Target, a class I SAM-dependent methyltransferase from Campylobacterales: IPLVSSLDQAKNSKISAGGGGGYDLITAFHVIEHLSDPISVLIQLSSLLKDKGKMIIEVPNANDALLTIYKNKAFSEFTYWSPHLYLYNPHTLQKLGEKAGLKVDFVKCIQRYPLSNTLYWLSNGLPAGQKIWGGFLDSKVLQEAYESTLASVGATDTLIAQFSKI

Starting minibinder, 63 residues: MSFSNRIFLIRPDGGEAKIIDFDRPASSYSEEAKREAAEVFRYLRERLGDDFVDSDEVKRFLQ

Here is the predicted structure of the unmutated complex.
Amino acid sequence: IPLVSSLDQAKNSKISAGGGGGYDLITAFHVIEHLSDPISVLIQLSSLLKDKGKMIIEVPNANDALLTIYKNKAFSEFTYWSPHLYLYNPHTLQKLGEKAGLKVDFVKCIQRYPLSNTLYWLSNGLPAGQKIWGGFLDSKVLQEAYESTLASVGATDTLIAQFSKI
Amino acid sequence: MSFSNRIFLIRPDGGEAKIIDFDRPASSYSEEAKREAAEVFRYLRERLGDDFVDSDEVKRFLQ
Repeated sequence: IPLVSSLDQAKNSKISAGGGGGYDLITAFHVIEHLSDPISVLIQLSSLLKDKGKMIIEVPNANDALLTIYKNKAFSEFTYWSPHLYLYNPHTLQKLGEKAGLKVDFVKCIQRYPLSNTLYWLSNGLPAGQKIWGGFLDSKVLQEAYESTLASVGATDTLIAQFSKI
Repeated sequence: MSFSNRIFLIRPDGGEAKIIDFDRPASSYSEEAKREAAEVFRYLRERLGDDFVDSDEVKRFLQ
């Protein structure tokens, strides 16, 4: 069932209560990279926003260190399993927002998965390493340093962007 | 995270939130959406810090 059809159903069911304004915030977490026509979907979502409303998009980062620095084969195969998956980098995510007629307020690199997960991919070629090694390895201080370091070279696992109306 | 594969539509000043969930046949859950919207705002504040600016309506929605 295509996302465009589901979004059209949401628009038809209820866009604004009482015929007033739109939404203040629309979020799409790990949705946009699976769409065949992401520009059309973003345009439809933007039509639901108030003039000062914000749209926040979260997607995997094509520059993920596991793909671009460590070049882990198991992770690459896991990531590229679906031929319909779009992998965005900061530039292409910015272009996506612009092509949908939106102002790009920011694109930020964030690290969703801790170092224990990265090490498990590297050593075992499997996901969910934080459930195996997180208890002894992971901490808030390590997560912050890990994210900051990867973000400084644009190699975090995830992008988050804010778009607004022009 | 539980937010994946979902679109949230949030109007704090009217107290309305809506979820479009592509893993489930039922996609609109006002009370569930309100609870999860609070978690979404906390997540965004944590990840975005000063880049995420709450309106007064958003702050009241979260209280």

The site is an exposed edge of the target's β-sheet. The binder's first strand pairs backbone to backbone with the target stretch from Asp24 to Phe29, while its first helix and the following loop cover target Leu25, Phe29, Ile56, Phe106 and Ile160. Target Lys14 and Lys50 flank one end of the pairing. All structures and outcomes here come from a prediction model, and real binding may differ.

The first mutant changes binder Phe8 to His, and predicted binding gets better. Phe8 holds target Thr27 only through the backbone. His keeps that pairing, adds hydrogen bonds to Thr27 and packs against target Phe29. A ring with polar nitrogens seems to suit a neighbouring hydroxyl. This mutant becomes the baseline.

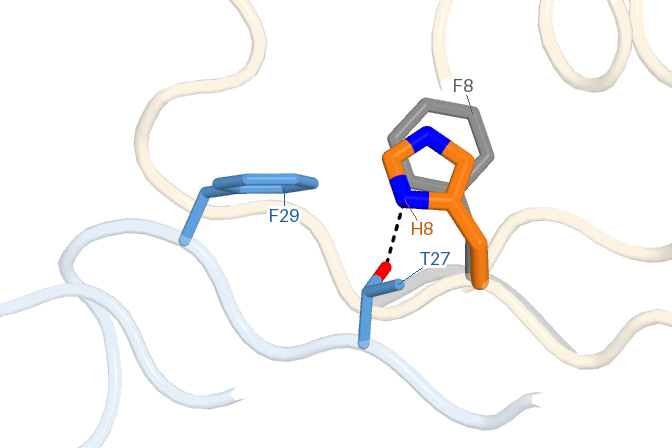
Phe8 to His beside target Thr27 and Phe29, with the old side chain gray, the new one orange and target residues blue. Dashes in these pictures mark polar contacts in a single prediction; some don't hold up in repeat predictions, and the text doesn't count them.

Swapping Arg11 to Val and Tyr29 to Arg gives a stronger predicted binder. Val still rests on target Tyr23 but gives up Arg's hydrogen bond to the target Gly21 backbone. Binder position 29 makes no lasting contact either way. Removing a positive charge near target Lys14 may help, though the two effects cannot be separated. Both mutations join the baseline.

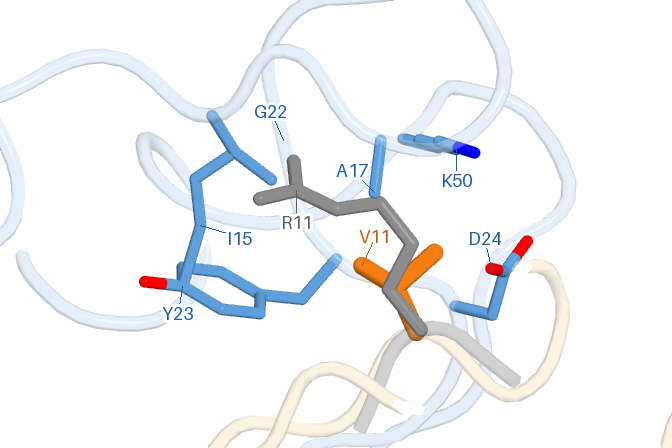
Arg11 to Val near target Tyr23, Asp24 and Lys50, with the old binder laid onto the new pose.

With Arg6 to Leu, Phe41 to Thr and Asp51 to Gly, computed affinity declines sharply. Leu6 keeps the backbone pairing, but the smaller Thr41 hardly reaches target Leu25, and Gly51 loses the salt bridge to target Lys108 and most of the contact with Phe106. Any of the three could contribute, and none is kept.

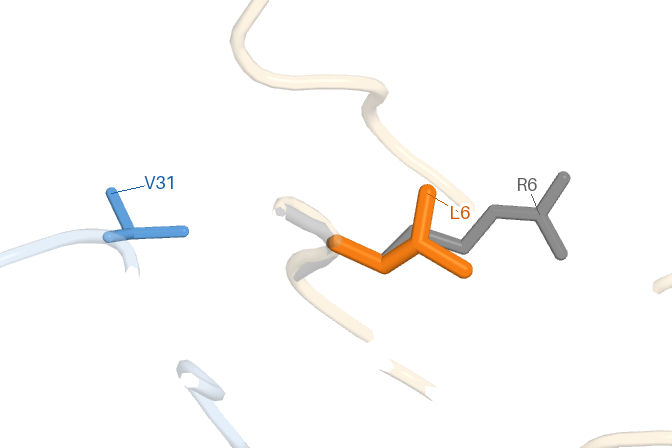
Arg6 to Leu beside target Val31.

When it comes to Val11 to Pro with Lys18 to Glu, predicted binding gets worse. Pro still touches target Tyr23, and Glu18 gains a hydrogen bond to it, but binder His8 loses one to target Thr27. Proline's constrained backbone may disturb the end of the paired strand. The baseline stands.

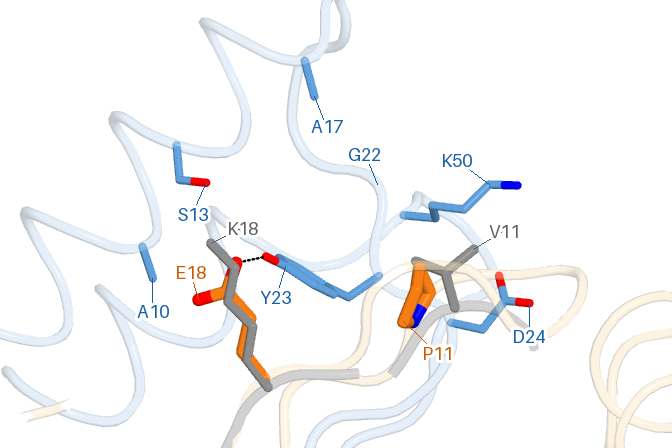
Val11 to Pro and Lys18 to Glu near target Ser13, Tyr23 and Asp24.

Introducing His8 to Phe, Asp13 to Gly and Phe22 to Leu leaves a much weaker binder in the model. The reversion at position 8 undoes the extra contacts with target Thr27 and Phe29. Leu22 trades target His34 and Leu35 for Leu3, and position 13 has no stable partner before or after. Losing His8 probably accounts for part of the drop.

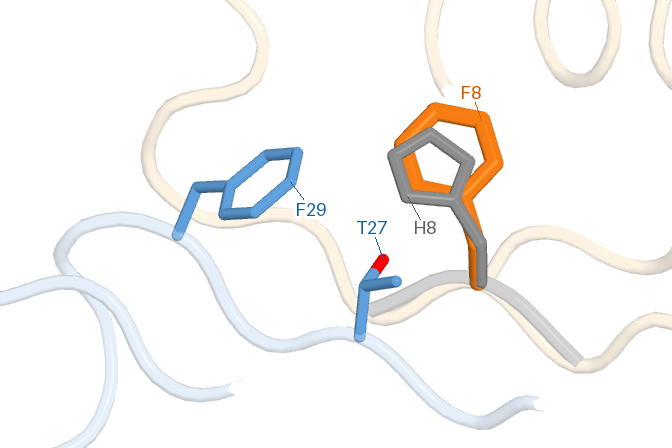
His8 to Phe beside target Thr27 and Phe29.

For the mutant combining Phe3 to Val, Val11 to Tyr and Phe22 to Thr, expected affinity falls steeply. Tyr11 reaches more of the target, including Lys14 and Lys50, and Val3 still meets target Phe29. However, Thr22 retains only target Val31, and binder Arg6 and His8 lose their hold on Phe29. The added bulk apparently cannot offset a loosened strand.

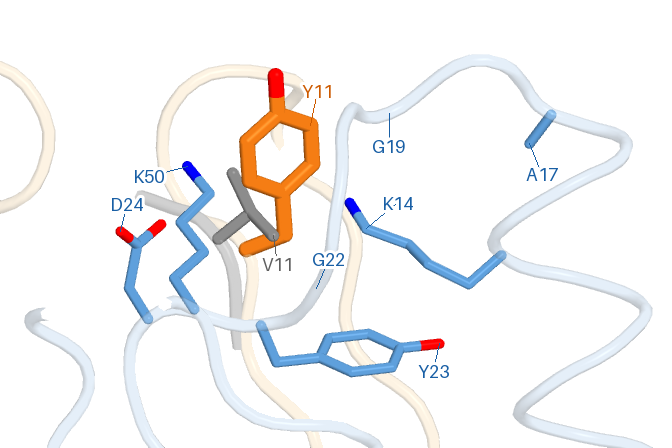
Val11 to Tyr among target Lys14, Gly19, Tyr23 and Lys50.

With Glu16 to Asp, modelled binding gets worse. Glu only grazes target Tyr23, whereas Asp forms a salt bridge with target Lys14. That looks favorable, so the contacts do not explain the loss. Asp's poorer fit to β-strands is one possibility. Glu16 stays.

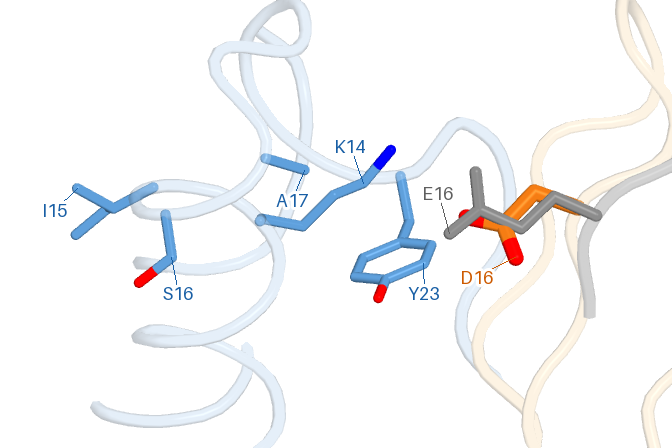
Glu16 to Asp near target Lys14 and Tyr23.

Swapping Phe22 to Leu alone gives about as good a predicted binder as the baseline. Phe lies against target Val31, His34 and Leu35, and Leu keeps only His34. The full ring seems dispensable, which points to the other mutations in the earlier triple containing Leu22. With no gain, Phe22 remains.

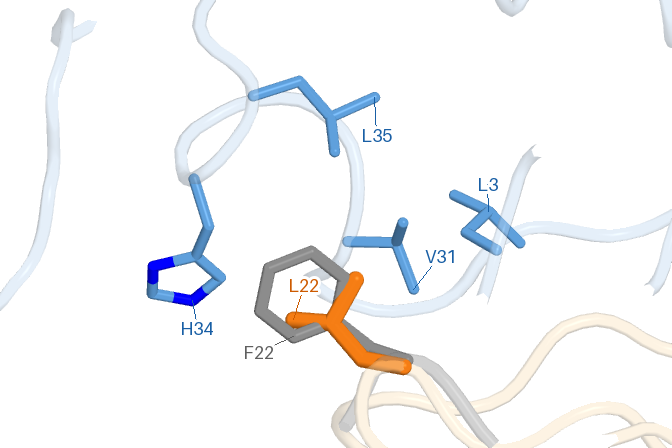
Phe22 to Leu among target Leu3, Val31, His34 and Leu35.

For Tyr43 to Phe, computed affinity declines. The ring still sits on target Phe29, but without the hydroxyl it loses its hydrogen bond and packing with target Glu58. Tyr is kept, and likely fits because it serves both an aromatic neighbour and a carboxylate.

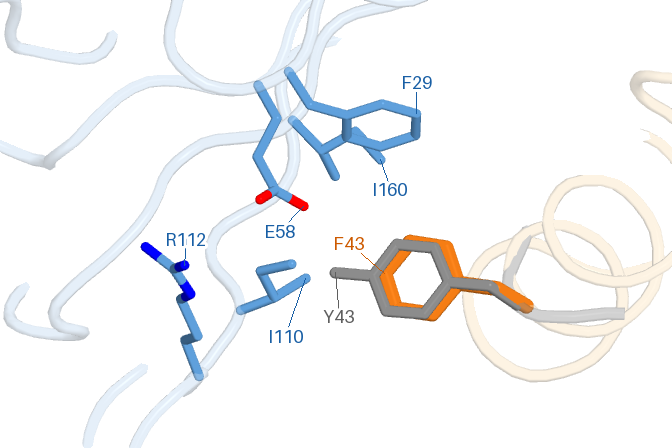
Tyr43 to Phe near target Phe29 and Glu58.

With Ser4 to Pro, Arg6 to Tyr and Ile10 to Val, predicted binding gets far worse. The binder shifts along the sheet edge: its Asn5 pairs with target Asp24 instead of Phe29, Tyr6 lands on target Leu25 and Thr27, and Val10 loses the backbone bonds Ile made to Asp24 and Leu25. Pro4 only brushes the target. The new contacts appear to be a poor substitute for the original register.

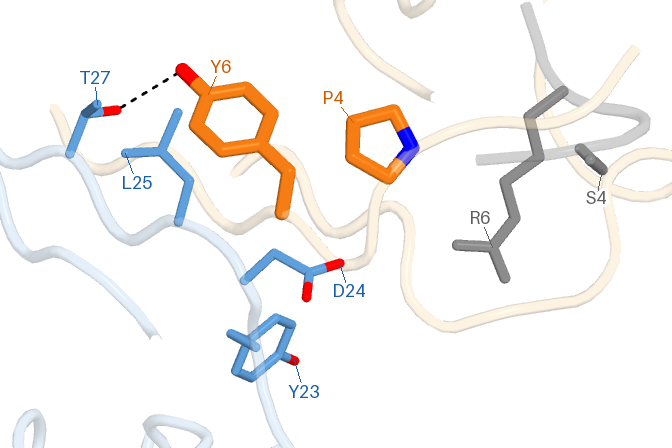
Arg6 to Tyr and Ser4 to Pro near target Asp24, Leu25 and Thr27, with the old binder laid onto the new pose.

Changing Met1 to Gln and Asp51 to Glu makes the binder weaker in the prediction. Position 1 stays clear of the target. Glu51 still touches target Phe106 but loses the salt bridge to Lys108, suggesting that side-chain length matters as well as charge. Neither mutation is carried forward.

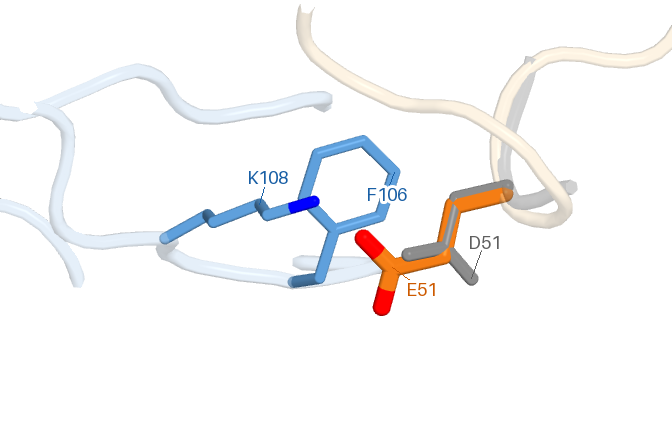
Asp51 to Glu beside target Phe106 and Lys108.

For Arg6 to Leu alone, expected affinity drops sharply. Both residues pair with target Phe29 through the backbone, so the contacts offer no explanation. This mutation could by itself account for the large loss in the earlier triple that included it. Arg6 stays.

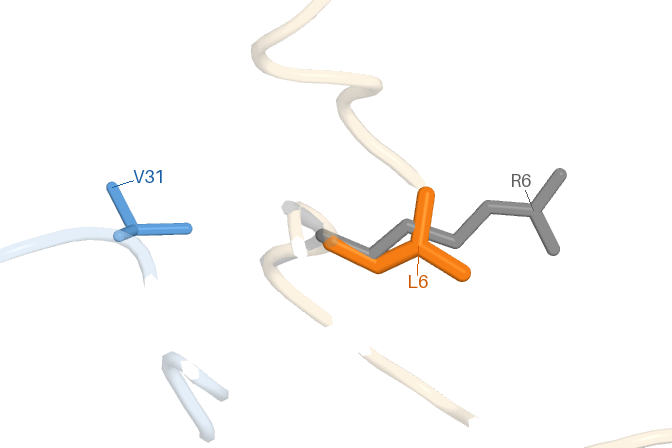
Arg6 to Leu next to target Val31.

When it comes to Asn5 to Leu, modelled binding gets much worse. The backbone pairing with target Phe29 survives, and binder Ile7 slips off target Leu45. That small change hardly explains the result, though the polar amide may help shape the start of the strand. The baseline is unchanged.

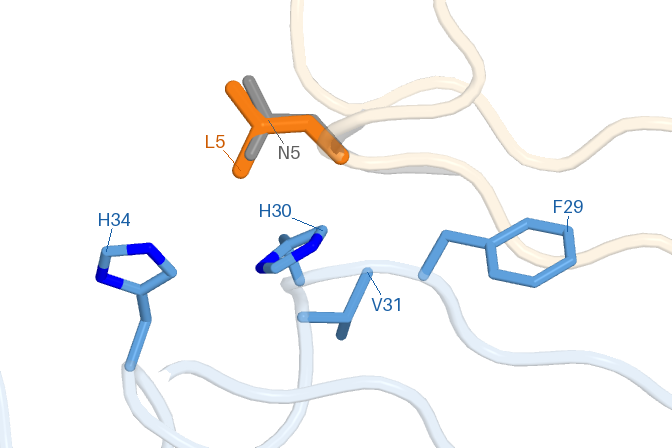
Asn5 to Leu near target Phe29, His30, Val31 and His34.

Swapping Lys18 to Ile, Phe22 to Gln and Arg47 to Asp leaves a far weaker predicted binder. Ile18 gains packing on target Tyr23, but Gln22 loses its whole patch. Asp47 forms a backbone bond to target Lys108 while giving up Arg's contacts with Ile110, Gln111 and Glu147. Reversing the charge opposite Glu147 is a plausible cost, but is not isolated here.

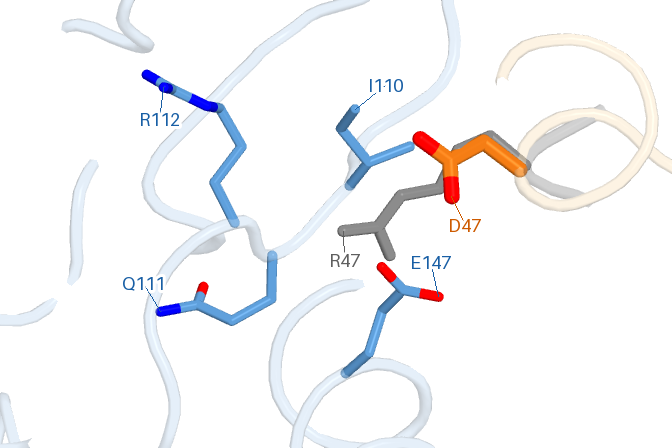
Arg47 to Asp near target Ile110, Gln111, Arg112 and Glu147.

For Ser4 to Glu with Phe22 to Leu, computed affinity holds roughly steady. Glu4 gains packing on target His30 and a salt bridge to Arg112, while Leu22 again keeps only target His34. Binder His8 loses some contact with target Thr27 and Phe29, perhaps cancelling the benefit. Neither mutation is adopted.

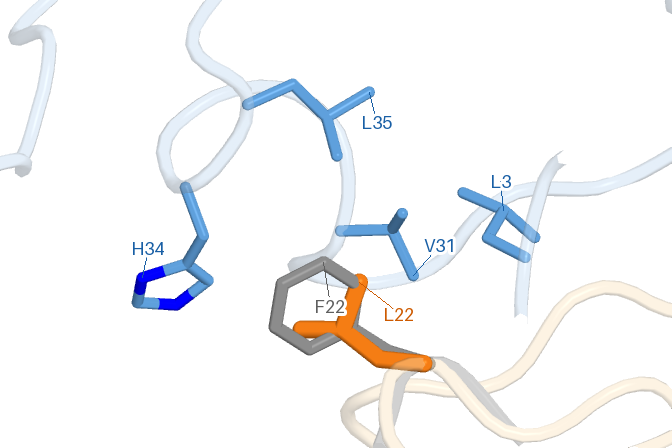
Phe22 to Leu near target Val31, His34 and Leu35.

With Leu9 to Ala and Leu48 to Phe, predicted binding gets far worse. Ala9 keeps target Tyr23 but no longer reaches Ile26 or the target's own Leu48. Binder Phe48 adds target Lys108 to the existing Phe106 and Ile160 contacts, while binder His8 loosens. A gap under the strand or crowding under the helix could be responsible.

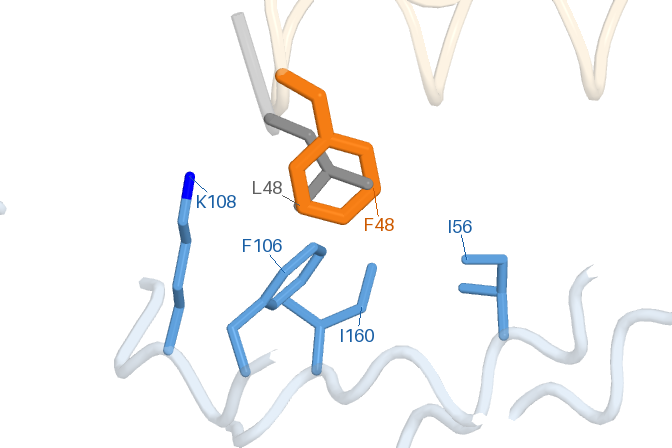
Leu48 to Phe among target Ile56, Phe106, Lys108 and Ile160.

Introducing Val11 to Asp, Val40 to Ala and Val53 to Ile yields a stronger binder in the model. Asp11 keeps target Tyr23 and forms salt bridges with target Lys14 and Lys50, despite lying near the like-charged Asp24. Ala40 still touches target Phe29, and Ile53 reaches target Leu25, which Val did not. Charge matching and fuller packing may both contribute. All three enter the baseline.

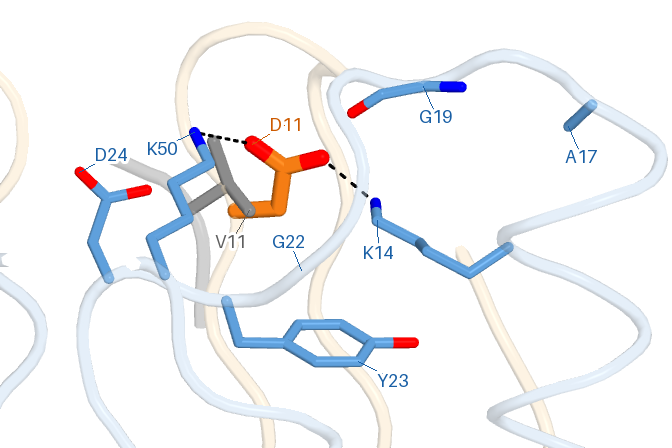
Val11 to Asp among target Lys14, Tyr23, Asp24 and Lys50.

For Asp11 to Glu, Lys18 to Arg and Phe52 to Leu, expected affinity declines steeply. Glu11 preserves the salt bridges, and Arg18 gains contacts with target Ala10 and Ser13. Leu52, however, loses Phe's packing on target Phe106 and only skims Ile56 and Gln162. That makes it the likeliest cause, though it is not tested alone.

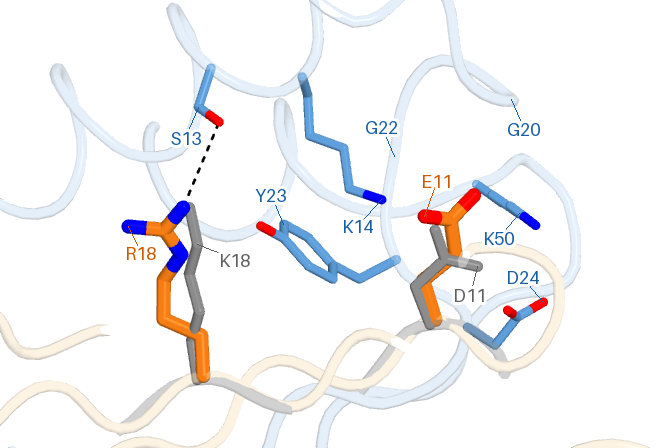
Asp11 to Glu and Lys18 to Arg near target Ser13, Lys14, Tyr23 and Lys50.

The best design carries Phe8 to His, Arg11 to Asp, Tyr29 to Arg, Val40 to Ala and Val53 to Ile. It has a confidently modelled interface and is predicted to bind far better than the start.

Its sequence: MSFSNRIHLIDPDGGEAKIIDFDRPASSRSEEAKREAAEAFRYLRERLGDDFIDSDEVKRFLQ

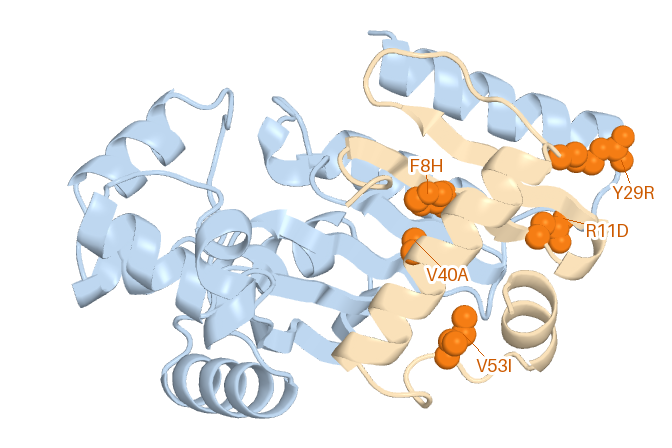
The final complex, with the target pale blue, the binder pale orange and side chains that differ from the start as orange spheres.

Against this target, the predictions favor a binder strand held in register along target Asp24 to Phe29. Single mutations support Asn5, Arg6, His8 facing target Thr27, Glu16, and Tyr43 with its hydroxyl on target Glu58. Combined mutations suggest, less firmly, Asp11 between the target lysines, Arg47 and Asp51 along the far edge, and substantial hydrophobic side chains at binder positions 9, 41, 48, 52 and 53. Position 22 accepts Phe or Leu.

The predictions argue against Leu at binder positions 5 and 6, and probably against proline at the ends of the paired strand or shrinking the residues that cover the target's hydrophobic surface. They also give little reason to chase a new salt bridge for its own sake, especially if the contacts around His8 loosen in exchange.